An arginine flanked by aromatic side chains sits in the helical binding site of the target, a HEAT repeat domain-containing protein from Clostridia. Its partner here is a 63-residue minibinder. Nothing has been assayed: all structures and effects on binding are a model's predictions.

Target sequence: MTEETKLKIMNELQQHGYAINNINDLFNISHKDRKLIPYLLELLDYLSDERDKEFVVRCLGVKGFTEAIPKLLTEFKSAKNNYYRWAIANSINIIHSMTIEKELIELSSSKKYGTGRQMLVLSLGEYKSDLSLNCLVSLLNDEEVRGHALQALGKCGNPEVLSYIEMYCNSENNWIKKVAINAAKKIKRKYL

Starting binder: MEKEIRKLALMFVENPEELKEEMKEFKEKLEEKWEELSDDDKDELESGGYYDDLYNIFKRYLD

Predicted starting complex, target first:
């Protein structure tokens, strides 16, 4: 980030009474800093460069920062840069909202978001519902998110999805093969 | 360990050019430590997206 952008961020937070001496103070942002959420969200409207906005989005990636979810979903849809879109999805996953299943299914199924969807696909594994499980099985047909769908199935799936996962245990893609084997192993250990 | 990985991701994204050598050193340490982790610890880090995040940062900023 430029020094100008660092000053914009620091001035915004200081205007709202946050004792911030330099940008490095944000590296330790945690659940204790929930009051920062509204001001970090305002910065997403104020900043124009998606590299700068990426830093702010990553600051919002704190478990339980559910207040940020509506804005992050909007930013995900409007993002132009794939690194920025991926970082938004990652922060949504870390926040771990359990109330946005339909939105996650819709965005995960939209191929126009490319690999930027990967962390949304992963987050579906936390729902452990028939709806999310069926979505994840369908996403195995999408090579851009296949590995993340396998990981999510391993986390949330019941033994009924083992046959779908096992189709990839002999994949020519070494990473897909490893992920599929681990996912099947995880289901067999926990649910059988 | 998730908090430390997230802190490093923020540090590297904020100032990637000045921190290139630190990124290289941490990447090597992470690769050594990864082989020592249990399957459950590996699963937790992969499921939270923290490991993917650091490796995408390394790929983006390191040759």
């Amino acid at each position: 980030m430029t020094e100008e952008t660092k000053l914009k961020i620091m001035n915004e937070l200081q205007q709202h009474g946050y004792a911030i001496n330099n940008i490095n103070d944000l590296f330790n942002i945690s659940h204790k800093d929930r009051k920062l959420i509204p001001y970090l969200l305002e910065l997403l409207d104020y900043l124009s460069d998606e590299r700068d906005k990426e830093f702010v989005v990553r600051c919002l990636g704190v478990k339980g920062f559910t207040e940020a979810i509506p804005k992050l979903l909007t930013e995900f849809k409007s993002a132009k840069n794939n690194y920025y879109r991926w970082a938004i999805a990652n922060s949504i996953n870390i926040i771990h909202s359990m109330t946005i299943e339909k939105e996650l299914i819709e965005l995960s199924s939209s191929k126009k978001y490319g690999t930027g969807r990967q962390m949304l696909v992963l987050s579906l594994g936390e729902y452990k519902s028939d709806l999310s499980l069926n979505c994840l099985v369908s996403l195995l047909n999408d090579e851009e998110v296949r590995g993340h769908a396998l990981q999510a199935l391993g986390k949330c799936g019941n033994p009924e999805v083992l046959s779908y996962i096992e189709m990839y245990c002999n994949s020519e893609n070494n990473w897909i093969k490893k992920v599929a084997i681990n996912a099947a192993k995880k289901i067999k250990r926990k649910y059988l | 360990m998730e908090k430390e990985i997230r802190k490093l991701a923020l540090m590297f994204v904020e100032n990637p050019e000045e921190l290139k050598e630190e990124m290289k050193e941490f990447k090597e340490k992470l690769e050594e430590k990864w082989e020592e982790l249990s399957d459950d610890d590996k699963d937790e880090l992969e499921s939270g997206g923290y490991y993917d995040d650091l490796y995408n940062i390394f790929k983006r900023y390191l040759d």

Each round edits the parent sequence, the best design so far. Edited residues belong to the binder, and the residues they touch belong to the target.

## Round 1: R6→D, Y50→W

In the binder's first helix, R6 hydrogen-bonds to the backbone of target I29, R58, C59 and G61, while Y50 in its fourth helix rests against I94. What do R6→D and Y50→W do together?

They give a far poorer predicted binder that cannot be reliably placed on the target. Aspartate probably cannot replace arginine's long reach and hydrogen-bond donors, though the tryptophan may share the blame.

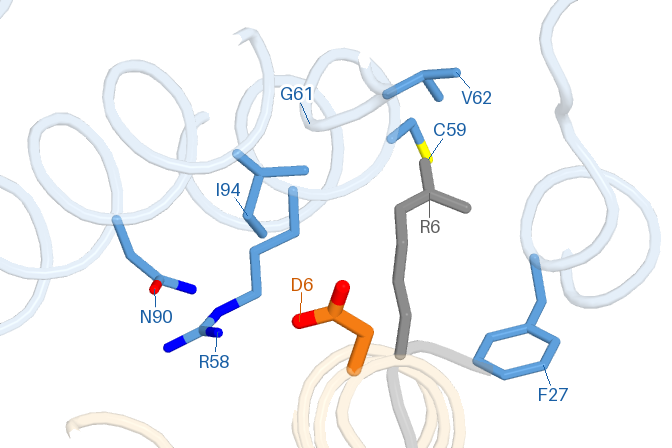
R6→D near target F27, R58, C59 and G61, with the old side chain gray, the new one orange and target residues blue. Throughout, dashed lines are the polar contacts of just the one model drawn; only those that persist from model to model count as bonds in the text.

## Round 2: E14→L

First-helix E14 forms a salt bridge with target K6, lies against M1, I23, F27 and F55, and bonds backbone to backbone with M1. How does E14→L fare?

The modelled interaction gets stronger, and the edit is kept. Leucine retains those neighbors and the backbone bond, while binder N15 gains a hydrogen bond to K6. This largely nonpolar pocket seems to suit a hydrocarbon better than a carboxylate.

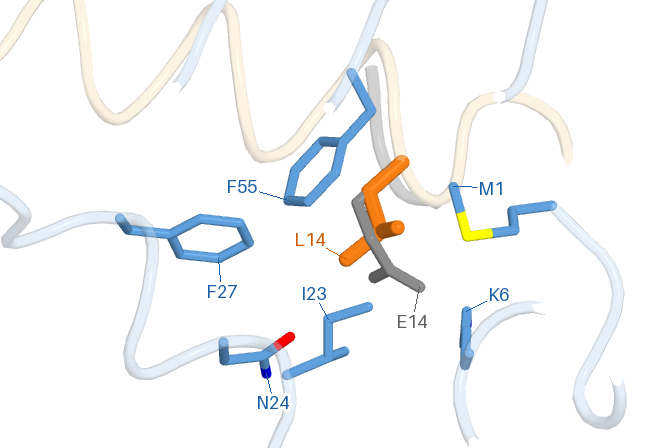
E14→L among target M1, K6, I23, F27 and F55.

## Round 3: R6→E, R60→I

Binder R6 bonds to the target's backbone, and R60 in the fourth helix pairs with E54 and touches Y83. What follows from R6→E with R60→I?

The pair is computed to be unfavorable. Glutamate touches I94 but makes none of the backbone bonds, and isoleucine keeps Y83 without the salt bridge. Either loss could explain the result.

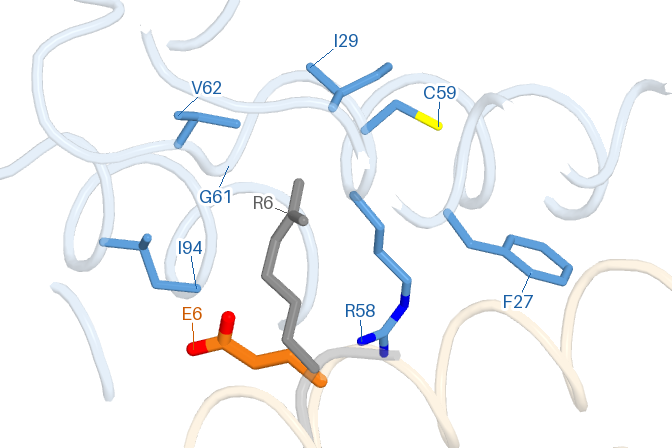
R6→E near target I29, R58, G61 and I94.

## Round 4: V13→H, S47→T

First-helix V13 leans on target E54 and R58, while third-helix S47 touches K155 and bonds to it through its backbone. How do V13→H and S47→T compare?

The result is a better predicted binder and becomes the parent sequence. Histidine hydrogen-bonds to R58 and the backbone of R51, and contacts E54 and F55. Threonine bonds to K155 and reaches L122 and Q151. Both may fill their sites more fully, but their contributions cannot be separated.

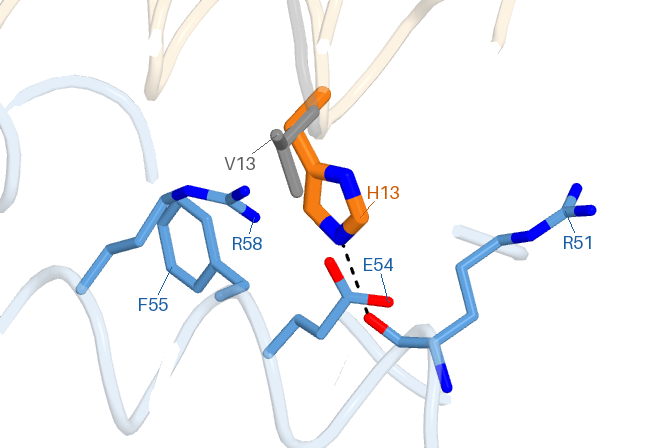
V13→H beside target R51, E54, F55 and R58.

## Round 5: L14→K, T47→S

Binder L14 occupies the nonpolar pocket, and T47 meets target L122, Q151 and K155. What happens with L14→K and T47→S?

The modelled interaction gets much weaker. Lysine stays in the pocket and bonds to N24, but brings a positive charge near K6, while serine only grazes E126 and K155. Repulsion and lost packing plausibly both matter.

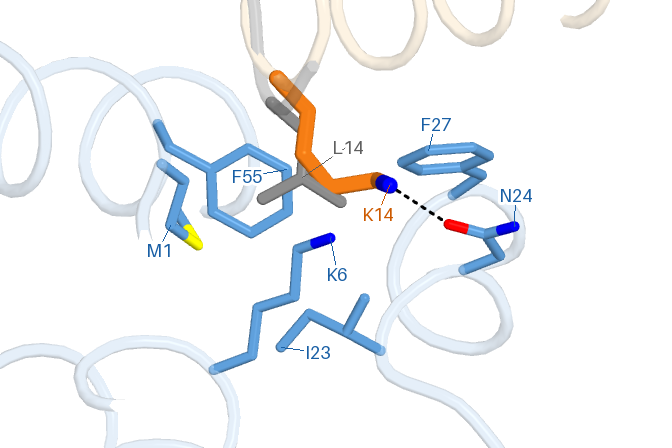
L14→K near target K6, N24, F27 and F55.

## Round 6: G49→L, Y50→L

The backbone of G49, in a binder loop, bonds to target N90, and neighboring Y50 touches I94. How does the site take G49→L and Y50→L?

This variant is far inferior by the score. The binder shifts, with L49 against Q151 and L50 lacking a steady partner. The loop may need glycine's flexibility, or the tyrosine's contact may be missed.

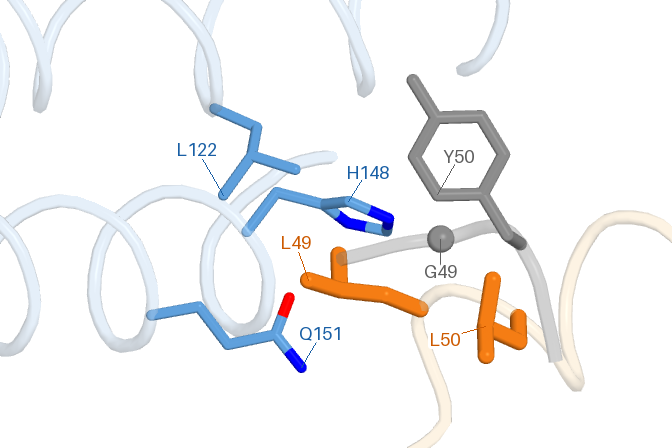
G49→L and Y50→L near target L122, H148 and Q151, with the old binder overlaid on the new pose.

## Round 7: R6→H, E46→D

Binder R6 bonds to the backbone of target I29, R58 and C59, and third-helix E46 bonds to Q151. What comes of R6→H with E46→D?

The combination is computed to be strongly unfavorable, and no dependable placement emerges. Both new side chains are shorter, so either might fall short of its partners.

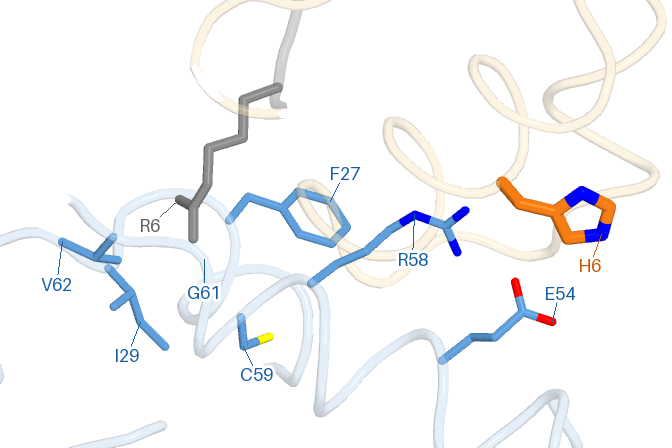
R6→H near target I29, R58 and C59, with the variant overlaid on the earlier pose.

## Round 8: D41→E

Third-helix D41 has no lasting contact with the target. What is the effect of D41→E?

Predicted binding is about the same, and the parent sequence stands. Glutamate also finds no partner, which probably explains why its extra length matters little.

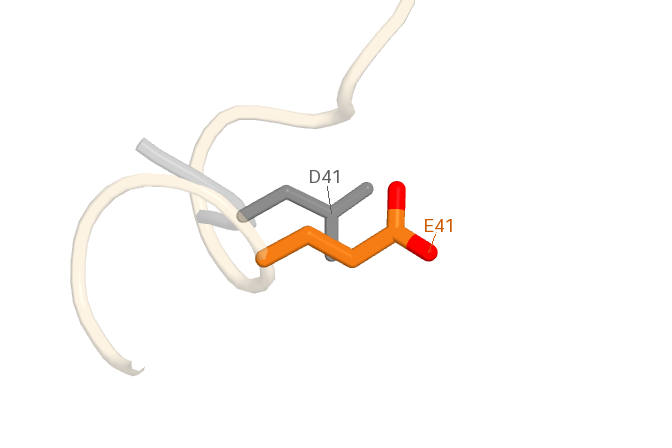
D41→E, with no target residue near enough to draw.

## Round 9: T47→H

Binder T47 sits against target L122 and Q151 and hydrogen-bonds to K155. Where does T47→H lead?

It yields a poorer predicted binder. The pose moves, and histidine lies against W175, V179 and N182 instead, with a backbone bond to W175. Its rigid ring may fit badly in the space threonine occupies.

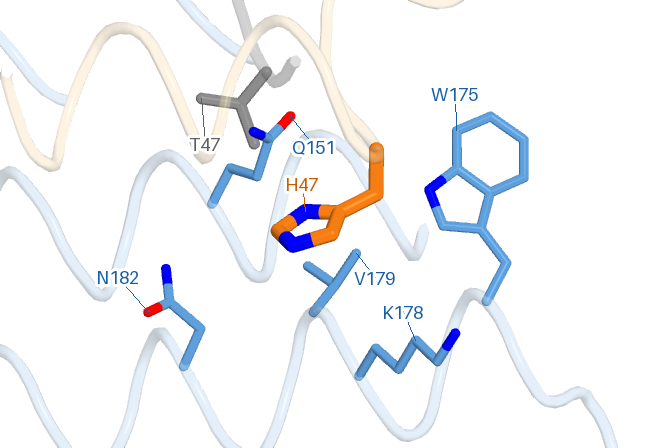
T47→H near target W175, V179 and N182, with the old binder overlaid on the new pose.

## Round 10: L14→I

Binder L14 nestles among target M1, K6, I23, F27 and F55. What does the isomer swap L14→I do?

The modelled interaction gets weaker. Isoleucine keeps these neighbors and adds N24, but its backbone bond goes to K6 rather than M1, and binder N15 loses its bond to K6. Branching nearer the backbone likely changes how the residue seats.

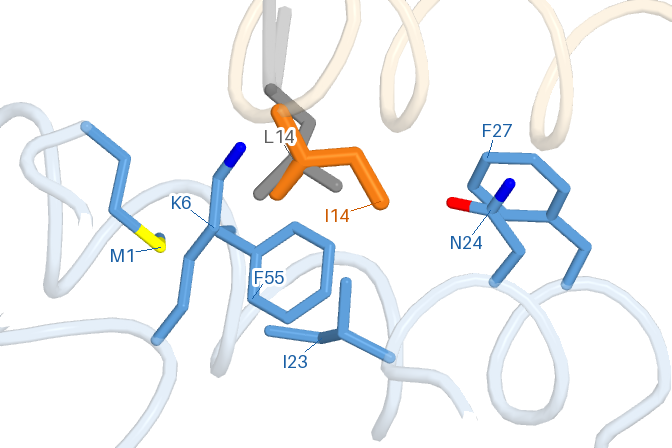
L14→I among target M1, K6, I23, N24, F27 and F55.

## Round 11: N15→Q, D40→E

Loop residue N15 bonds to target K6, and third-helix D40 forms a salt bridge with R189. What if N15→Q and D40→E lengthen each by one carbon?

The pair is computed to be roughly neutral and is not kept. Glutamine only brushes K6, and glutamate loses R189. A new salt bridge from binder D39 to target K185 may compensate.

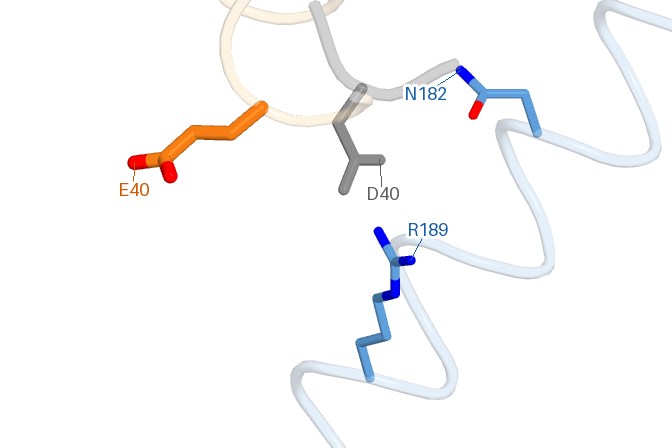
D40→E near target N182 and R189.

## Round 12: L14→F, E17→S

Binder L14 fills the pocket by target F27 and F55, while loop residue E17 scarcely reaches R51. How do L14→F and E17→S turn out?

They make a much poorer predicted binder. Phenylalanine reaches M10 and L26 but leaves F27, serine has no steady contact, and the shifted binder loses salt bridges to K186 and R189. The ring's bulk is a likely cause, though it is not tested alone.

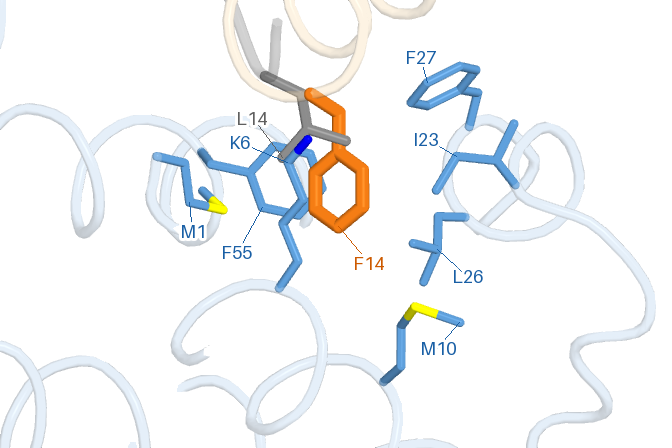
L14→F among target M10, I23, L26, F27 and F55.

## Round 13: K42→V, Y50→F

Third-helix K42 lies near the like charge of target K178, and Y50 touches I94. What is the balance of K42→V and Y50→F?

The variant is far inferior by the score. Valine contacts K178 without repulsion, but phenylalanine loses I94. Tyrosine's hydroxyl may help position its ring, although the valine could also be responsible.

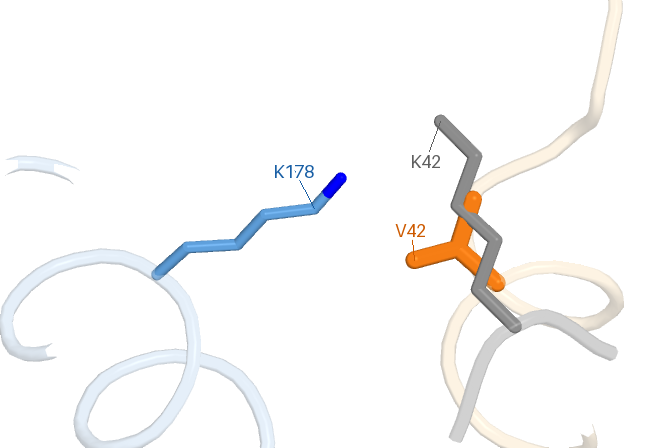
K42→V beside target K178.

## Round 14: T47→M, D52→P

Binder T47 contacts target L122, Q151 and K155, and D52, early in the fourth helix, rests on W86. What do T47→M and D52→P bring?

The modelled interaction gets stronger, and both edits enter the parent sequence. Methionine lies along L122 and K155 with a backbone bond to N93, proline keeps W86, and binder Y61 gains a bond to target R51. A flexible nonpolar chain may suit L122, and proline's ring may suit the tryptophan, but neither edit is isolated.

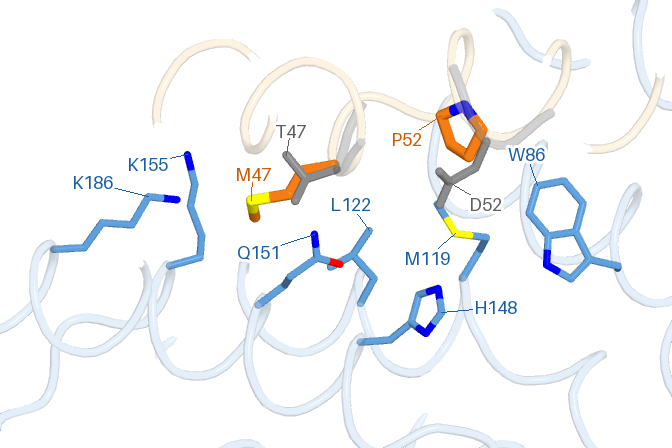
T47→M and D52→P near target W86, M119, L122 and K155.

## Round 15: L14→I, D39→K

Binder L14 holds its pocket and its backbone bond to target M1, while third-helix D39 just skims N182. What results from L14→I with D39→K?

The edits are computed to be highly unfavorable, leaving the binder's position uncertain. Isoleucine is already costly alone in round 10, and lysine may add repulsion from target K185 and K186.

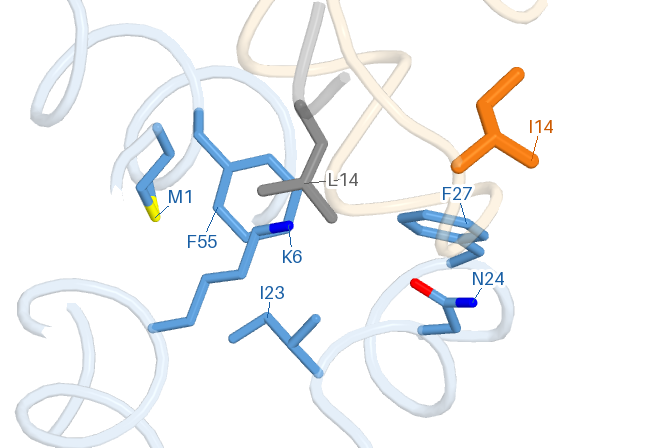
L14→I near target M1, K6, F27 and F55, with the variant overlaid on the earlier pose.

## Round 16: M47→T, N56→H

Binder M47 lies against target L122 and K155, and fourth-helix N56 touches W86. How does the design respond to M47→T and N56→H?

It becomes a far poorer predicted binder. The pose shifts, taking threonine to W175, K178 and V179, while histidine touches Y83 and W86. Since threonine serves in an earlier parent sequence, the trouble may be the histidine, or threonine combined with binder P52.

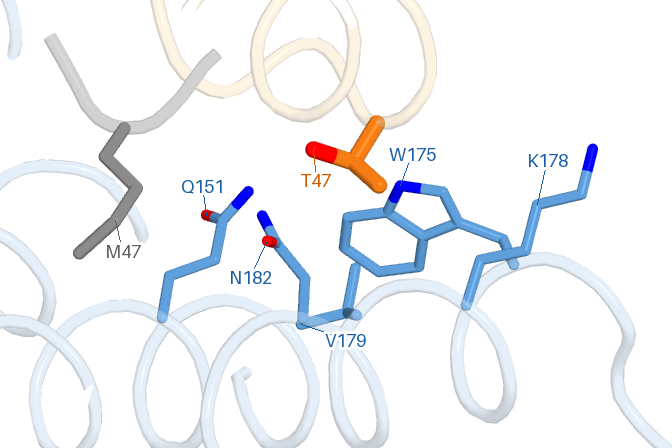
M47→T near target W175, K178 and V179, with the old binder overlaid on the new pose.

## Round 17: M11→D

First-helix M11 leans on target F27. What does M11→D do there?

The variant is about level by the score, so methionine stays. Aspartate still touches F27, suggesting a position exposed enough to tolerate a charge.

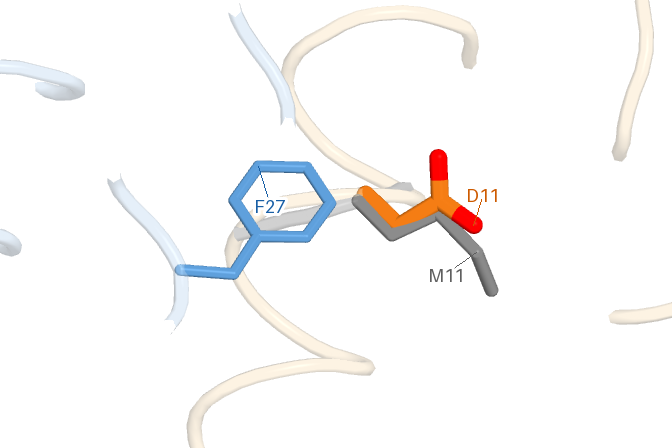
M11→D beside target F27.

## What this target wants

The best design comes from round 14. It carries V13→H, E14→L, S47→M and D52→P, and is a far better predicted binder than the start, with a confidently modelled interface.

Final binder: MEKEIRKLALMFHLNPEELKEEMKEFKEKLEEKWEELSDDDKDELEMGGYYPDLYNIFKRYLD

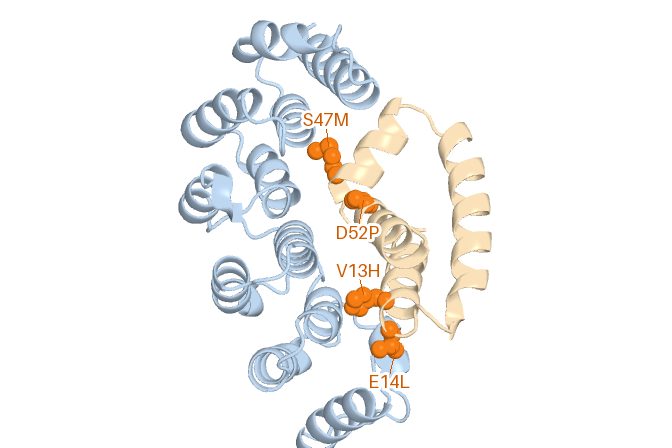
The final complex, with the target pale blue, the binder pale orange and side chains that differ from the start as orange spheres.

On the binder's first helix, the predictions favor leucine at 14, in the pocket lined by target I23, F27 and F55. It beats glutamate and isoleucine directly, and variants carrying lysine or phenylalanine fare badly. Paired edits also support arginine at 6, bonding to the target's backbone, and histidine at 13, beside target R51 and E54.

Further along, the predictions favor methionine at 47 against target L122 and K155, together with proline at 52 on W86. The best design also retains binder G49 and Y50, and salt bridges from binder D53 to target R58 and from binder R60 to target E54.

They argue against histidine at 47 and, on the evidence of paired edits only, against replacing binder R6 or Y50. Binder positions 11, 15, 40 and 41 tolerate the substitutions tried, with no predicted gain.